Editing a minibinder against a dinitrogenase iron-molybdenum cofactor biosynthesis domain

The target was a dinitrogenase iron-molybdenum cofactor biosynthesis domain-containing protein from the Bacteroidota/Chlorobiota group.

Target sequence: MNEILKFAFAVNHSNLFEQKHFGDADKFIIYALNGKEISFVDEVENPYRIFKEEKKHGSQQKGKAIIHLLKDEGVKVFVSRQFGQNIKVINSHFIPVIVSVEEPIEAIEILKRHINWIEDELINKSSDYKLFLMKKGILKTIIKK

Starting binder sequence: SLAELAEEKKLELERIFRRIYNADDDEEQDAAYAELGRLAEEMASAEFWDELEKYNERRMRAQ

The two are predicted to dock like this:
Amino acid sequence: MNEILKFAFAVNHSNLFEQKHFGDADKFIIYALNGKEISFVDEVENPYRIFKEEKKHGSQQKGKAIIHLLKDEGVKVFVSRQFGQNIKVINSHFIPVIVSVEEPIEAIEILKRHINWIEDELINKSSDYKLFLMKKGILKTIIKK
Amino acid sequence: SLAELAEEKKLELERIFRRIYNADDDEEQDAAYAELGRLAEEMASAEFWDELEKYNERRMRAQ
């Protein structure tokens, strides 16, 4: 089955990466790989943004709800400045990309240059992906051991 | 050399990512992300990131 590879970018209403946790994002911009290009598909409002995390680990409920939302969109790659304490559960469903850039266009250009690293990770695994860090380029790294 | 610096920073990134991955509370999480932010500022040049990507590519091929 050849599914279209989709990315979710956690952004604010100004279309800049949310500076805090992905749960604080105003929306998620969905991009798809089409040939060698990564193109806009949709925007999904974050209805859980206003959900208050009053319990120490209550962010897991919000995080799980967002995970379900993005899985329904067919997302495989989750791009955010921070994943917080949810990083483990995010990593079991998506390839996590931590960004240090402000604008999605910068991230898209880097992803296009190294898309084979993302594709290889998806081919070789179905969960517990390696973490990626992005700033002026992209780096795949090992979390444990 | 630039290659040696790249390896050093990659190892530091891996340590920081383990810290983020294993943080038990918000205070530890904030500290780990702050540390990542400081390291990212040290890694500001595109030339350095090119070297990091080359190092990473060589490691992937060695698998």
């Amino acid at each position: 089955m050849n599914e279209i590879l989709k990315f979710a970018f956690a952004v604010n209403h100004s279309n800049l990466f949310e500076q805090k946790h992905f749960g604080d994002a105003d929306k998620f911009i969905i991009y798809a790989l089409n040939g060698k290009e990564i193109s806009f598909v949709d925007e999904v409002e974050n209805p859980y943004r206003i959900f208050k995390e009053e319990k120490k680990h209550g962010s897991q409920q919000k995080g799980k709800a967002i995970i379900h939302l993005l899985k329904d969109e067919g997302v495989k790659v989750f791009v955010s400045r921070q994943f917080g304490q949810n990083i483990k559960v995010i990593n079991s469903h998506f390839i996590p990309v931590i960004v240090s850039v402000e604008e999605p266009i910068e991230a898209i250009e880097i992803l296009k240059r190294h898309i084979n690293w993302i594709e290889d990770e998806l081919i070789n695994k179905s969960s517990d992906y390696k973490l990626f860090l992005m700033k002026k380029g992209i780096l795949k790294t090992i979390i444990k051991k | 050399s630039l290659a040696e610096l790249a390896e050093e920073k990659k190892l530091e990134l891996e340590r920081i990512f383990r810290r983020i991955y294993n943080a038990d509370d918000d205070e530890e999480q904030d500290a780990a992300y702050a540390e990542l932010g400081r390291l990212a500022e040290e890694m500001a040049s595109a030339e350095f990131w090119d070297e990091l990507e080359k190092y990473n590519e060589r490691r992937m091929r060695a698998q």

All structures and binding effects were predicted and scored by a model rather than measured.

1. Q29E replaced a glutamine in binder helix 2 that lay against target G84 and hydrogen-bonded to its backbone. The result was a large predicted loss relative to the starting design, which remained the running best. The model could not place this variant reliably. Glutamate has nearly the shape of glutamine, so the likely cause was the added charge or the loss of the amide's hydrogen-bond donor.

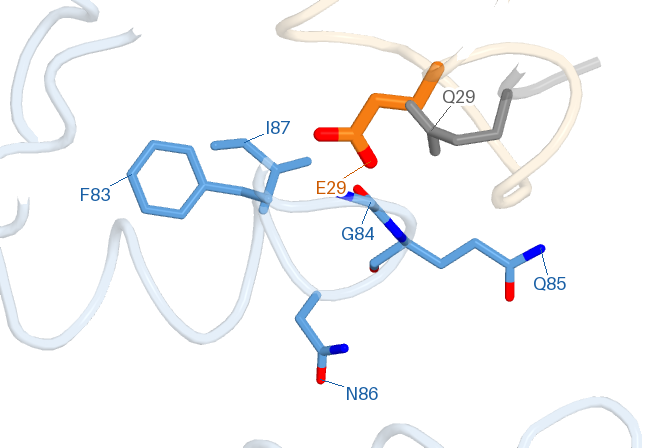
Q29E overlaid on the earlier pose near target F83, G84 and Q85, with the old side chain gray, the new one orange and target residues blue. In every panel, a dashed line is a polar contact in that particular model; the text counts only contacts that most of the models share.

2. In binder helix 1, F17Q changed a phenylalanine that rested on target I98, L131, L133 and T141. It was computed to be highly unfavorable, and no dependable binding mode emerged. Glutamine probably suited this largely hydrophobic strand surface poorly, since burying an amide is costly without hydrogen-bond partners.

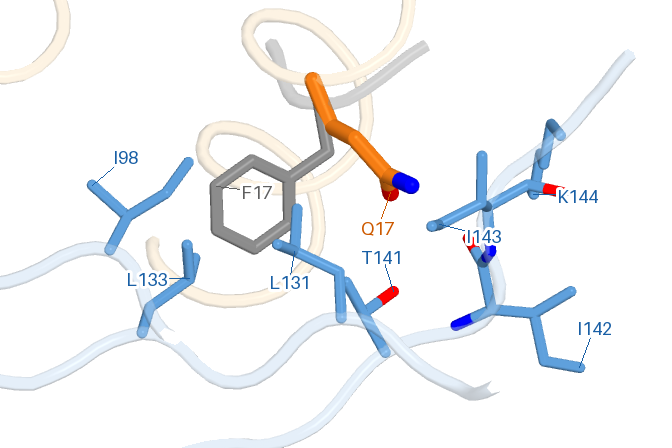
F17Q beside target I98, L131, L133 and T141.

3. E8R, F17L, Y21F and Y33F came together. Binder E8 had no lasting contact, F17 covered the hydrophobic strands, Y21 touched target I87, K88 and I143, and binder Y33 lay on target Q82 while hydrogen-bonding to the F83 and G84 backbone. The variant was far inferior by the score, with an uncertain placement. A smaller side chain at 17 or the missing hydroxyl at 33 may have mattered, but neither was isolated.

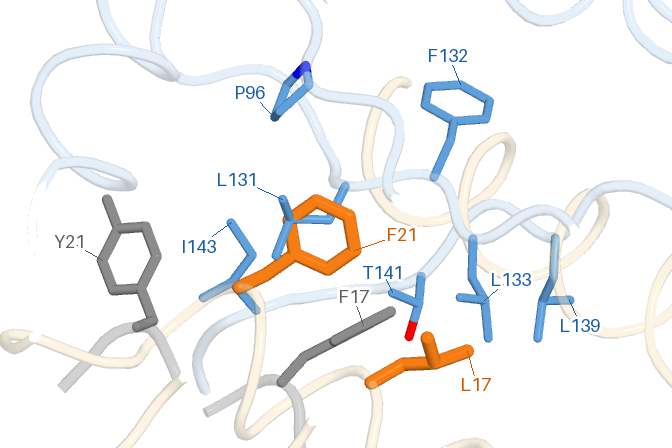
Y21F and F17L overlaid on the earlier pose, with target L131, L133, T141 and I143.

4. D25Y, Q29Y, A44Y and N56W introduced aromatic side chains. Binder loop residue D25 had a backbone hydrogen bond with target Q85, and Q29 bonded to target G84. Binder A44 grazed target K135 and K136, while N56 in helix 3 met target W117, L139 and K140. The set was predicted to be damaging and gave no trustworthy pose. Crowding and loss of the amide at 29 were both possible causes.

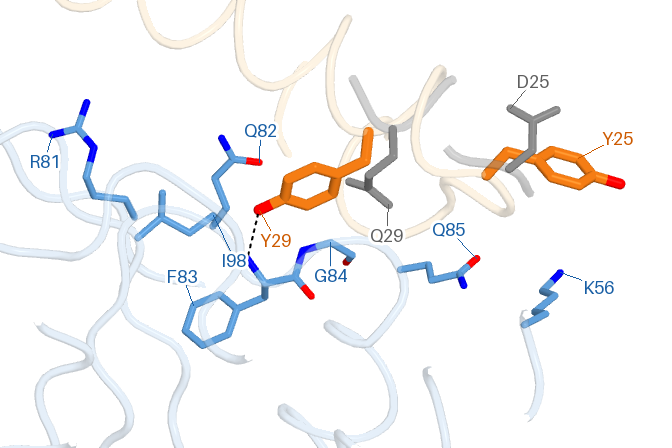
Q29Y and D25Y near target Q82, F83, G84 and Q85.

5. E14L altered a helix 1 glutamate that touched target T141 and formed a hydrogen bond with it. A large predicted loss followed, and the new contacts could not be assigned. Leucine has no side-chain group capable of that bond, which suggested that the polar interaction was worth more here than extra hydrophobic surface.

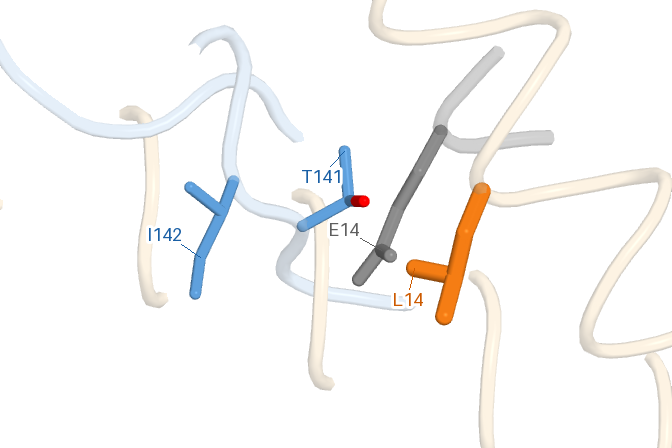
E14L superimposed on the earlier pose beside target T141 and I142.

6. E53S shortened a glutamate in binder helix 3. It had hydrogen-bonded to target H114 and the I138 backbone, and lain against H114, W117 and G137. The edit was computed to be unfavorable, leaving the binder's position unclear. Serine can form hydrogen bonds too, but it was probably too short to reach these partners.

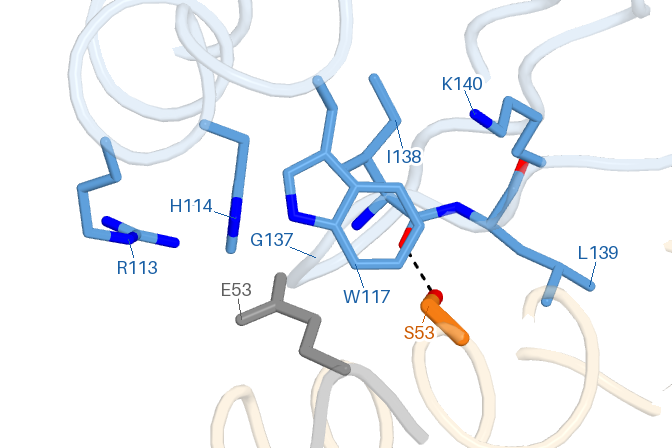
E53S with target H114, W117, G137 and I138.

7. Q29E returned alongside A46S, E53Q and M60R. Binder Q29 and E53 held their bonds to target G84, H114 and I138, whereas binder A46 only brushed target K136 and binder M60 leaned on target K140. By the score, the variant was far inferior, and its modelled pose was unreliable. Q29E alone had produced a large loss, so little could be inferred about the other edits.

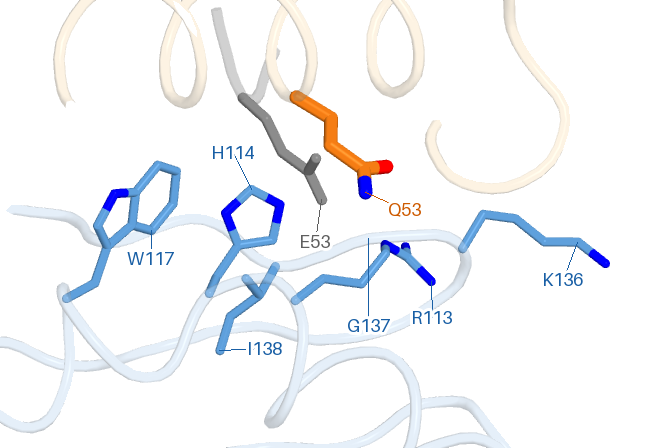
E53Q placed on the earlier pose near target H114, W117 and I138.

8. Y33G removed the helix 2 side chain that lay on target Q82 and bonded to the backbone of F83 and G84. This was predicted to be severely damaging, with no convincing arrangement of the complex. Glycine offers neither ring nor hydroxyl and tends to destabilize helices, so both lost contacts and a looser helix may have contributed.

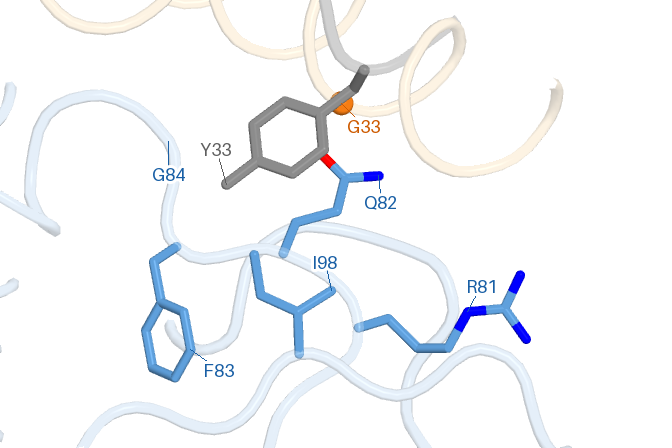
Y33G beside target Q82, F83, G84 and I98.

9. This variant combined L13G, D25A, Y33F and A44R. Binder L13, in helix 1, sat on target L133 and L139. Binder D25 and Y33 bonded to the target's F83 to Q85 loop, and A44 skimmed target K135 and K136. The outcome was a predicted loss, without interpretable contacts. Removing the leucine's packing or the tyrosine's hydroxyl could have explained it, though the effects could not be separated.

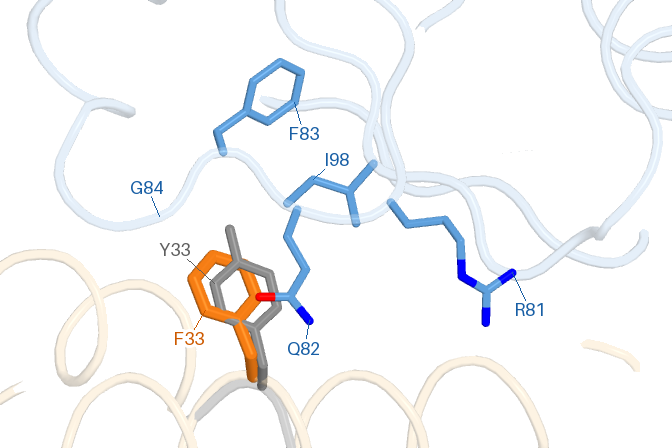
Y33F overlaid on the earlier pose with target Q82, F83 and G84.

10. L11E, Y33D, A40V and A46P were made together. Of these binder residues, only Y33 was firmly engaged, at target Q82 to G84. L11 had no consistent partner, A40 lightly touched target S100 and K135, and binder A46 grazed target K136. The combination was computed to be unfavorable, and its placement stayed doubtful. Aspartate probably lacked the tyrosine's reach, and proline may have disturbed helix 2.

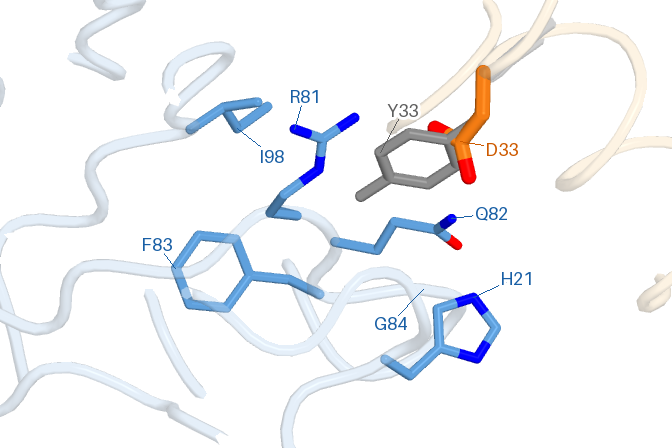
Y33D near target R81, Q82, F83 and G84.

11. K10F replaced a helix 1 lysine that lay against target L139. It brought a large predicted gain, and the variant became the running best. F10 covered both target L139 and T141. Binder M43 also gained contact with target L139, and binder A40 and A44 with target K135, although binder W49 lost target L133 and I138. An uncharged ring probably suited this hydrophobic strand better than a flexible, charged lysine.

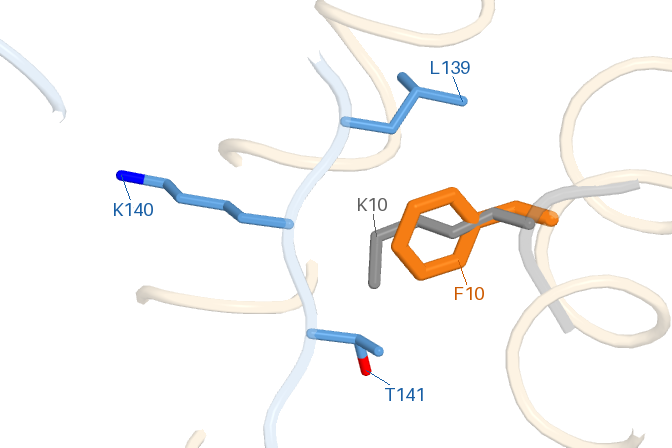
K10F with target L139, K140 and T141.

12. With K10F carried forward, W49D changed the helix 3 tryptophan that spanned target K135, K136, G137 and L139. The variant was far inferior by the score. D49 formed a salt bridge with target K135, but binder E41 lost its own bridge to that lysine, and binder A44 and E14 lost packing on target K135 and T141, respectively. Neither the new charge pair nor added contacts at binder F17, Y21 and D25 appeared to make up for the broad indole surface.

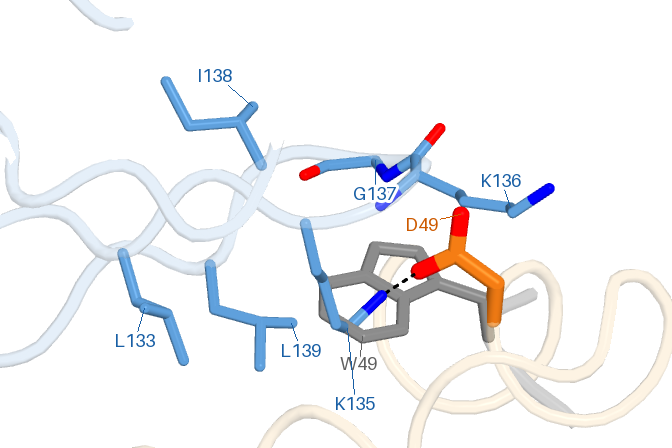
W49D beside target K135, K136, G137 and L139.

13. E12R, F17L, Y33Q and A44P were combined. Binder E12 had no persistent contact, and F17 now lay on target L131, L133, T141 and I143. Binder Y33 held the target's Q82 to G84 loop, and A44 met target K135 and K136. The edits were predicted to be very damaging, and the model settled on no clear pose. Losing both rings was a plausible cause, as was putting proline in a helix.

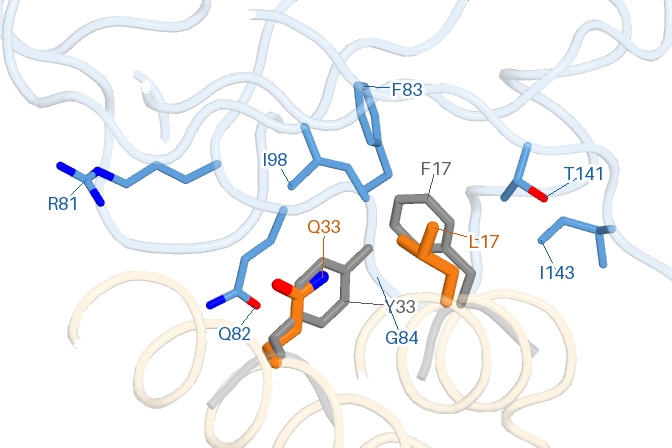
Y33Q and F17L superimposed on the earlier pose, with target Q82, G84, I98, T141 and I143.

14. D25S and Q29N changed a binder loop residue that by now only brushed target Q85 and a helix 2 residue that rested on target G84 and Q85. The pair was computed to be favorable and joined K10F in the running best. S25 remained peripheral, while N29 kept the packing and restored a hydrogen bond to the target G84 backbone. Binder Y33 gained packing on target G84, and binder E53 lost it on target W117. The shorter amide may have fitted this loop better, but it was never tried without D25S.

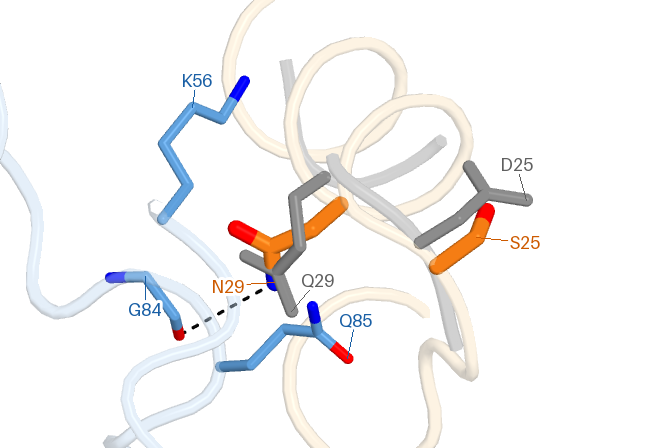
Q29N and D25S near target K56, G84 and Q85.

15. D26S replaced a helix 2 aspartate that hydrogen-bonded to target Q85. It was predicted to be tolerated, with essentially no change, and was not carried forward. S26 made only glancing contact with that glutamine, which suggested that the original bond contributed little, perhaps because water could replace it.

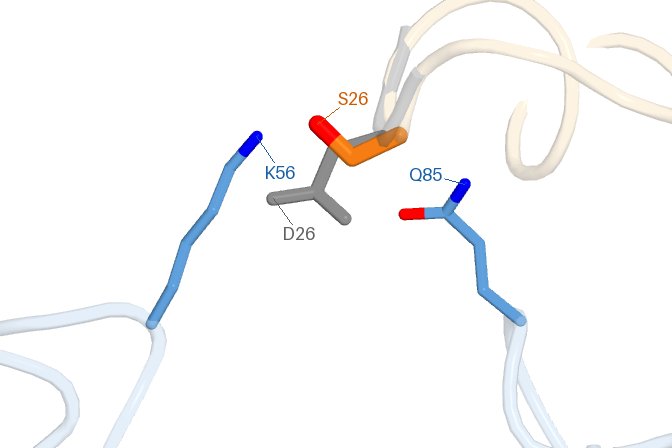
D26S beside target K56 and Q85.

16. Y21H, D26H, E41Y and Q63V came as a set. Binder Y21 had touched target I87, K88 and I143, and binder D26 had bonded to target Q85. Binder E41 formed a salt bridge with target K135, while the terminal Q63 grazed target I142. There was a large predicted loss. The binder shifted, leaving H21 faintly touching target I143, Y41 skimming target Q82 and G84, and H26 and V63 without stable partners. Lost hydrophobic packing at 21 or the broken salt bridge may have been responsible.

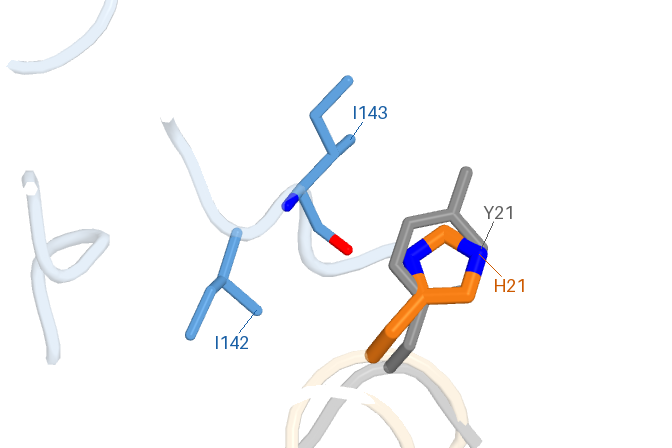
Y21H near target I142 and I143, with the old binder overlaid on the new pose.

17. A23S was paired with D26S. Both binder residues faced target Q85, A23 with a light touch from the loop and D26 with a hydrogen bond. The variant was about level by the score, so the running best stood. Both serines only brushed target Q85, and binder F17 gained contact with target I98. Since D26S alone had been neutral, A23S appeared to have little effect.

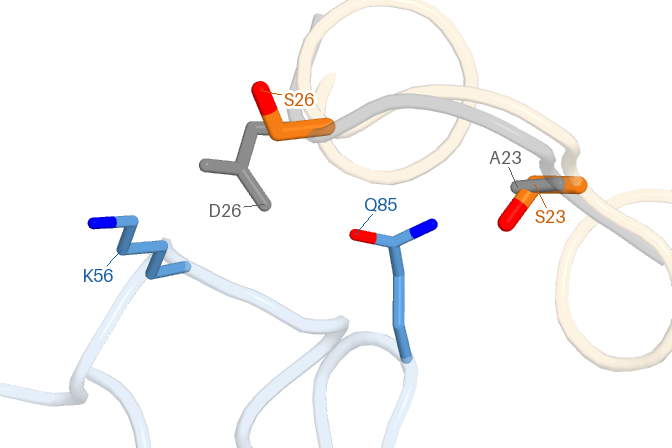
D26S and A23S with target K56 and Q85.

18. Y21V, A23S, F48I and M60E were made together. Binder Y21 lay on target I87, K88 and I143, and binder A23 grazed target Q85. In helix 3, F48 had no regular contact and M60 now touched target K130 and T141. The set was predicted to be advantageous and was kept. V21 retained target K88 and I143, while S23 and I48 stayed marginal to the interface. E60 lay against target K130 and K140, forming a salt bridge with K130. Binder Y33 gained target I98, and binder E53 regained target W117. The new charge pair was a plausible contributor, although no single edit could be credited.

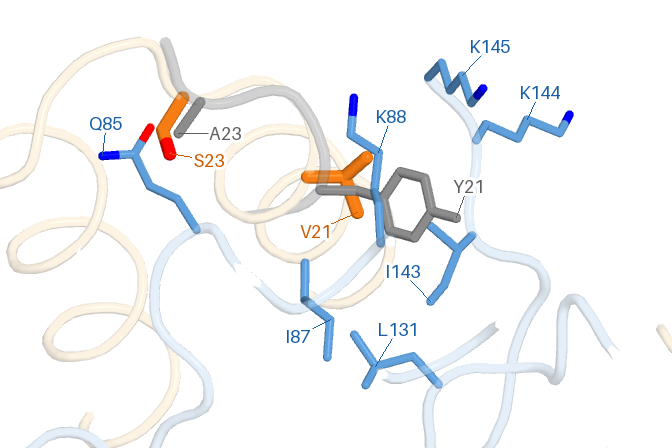
Y21V and A23S near target Q85, I87, K88 and I143.

The best design overall carried K10F, Y21V, A23S, D25S, Q29N, F48I and M60E. It was far superior to the start by the score, and its interface was modelled with confidence.

Final binder sequence: SLAELAEEKFLELERIFRRIVNSDSDEENDAAYAELGRLAEEMASAEIWDELEKYNERRERAQ

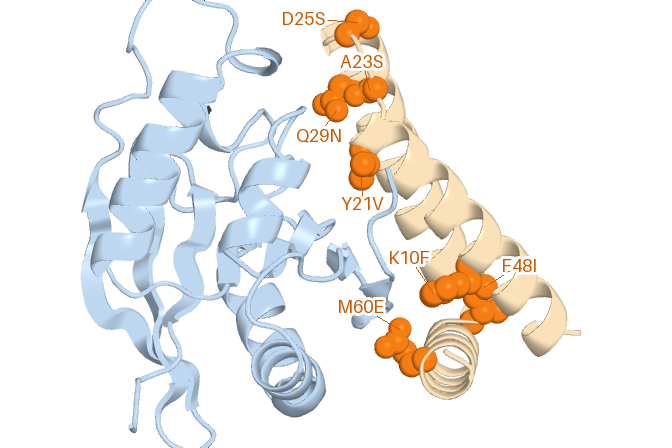
The whole final complex, with the target pale blue, the binder pale orange and side chains that differ from the start as orange spheres.

The predictions favored a binder that covered the target's hydrophobic strands, around I98, L131, L133 and L139, with nonpolar side chains. Binder F10, F17 and W49 had the strongest support, each from a single edit, and L13, L36, M43 and L52 completed the modelled patch. Valine was acceptable at binder position 21, at least in combination, so a ring did not appear essential there.

Around that patch, the predictions favored specific polar groups. These were glutamate at binder 14 for target T141, glutamate at 53 for target H114 and the I138 backbone, and a neutral amide at 29 with tyrosine at 33 for the target's Q82 to Q85 loop. Glutamates at binder 41 and 60 paired with target K135 and K130, though their value was inferred only from combined edits. Binder positions 23 and 26 accepted serine with little change.

The changes to avoid, by these predictions, were trading the rings at binder 17, 33 or 49 for small or polar residues, putting a negative charge at 29, and removing the glutamates at 14 or 53. Glycine or proline introduced into a helix also appeared only in variants with a predicted loss, though always alongside the removal of an interface side chain.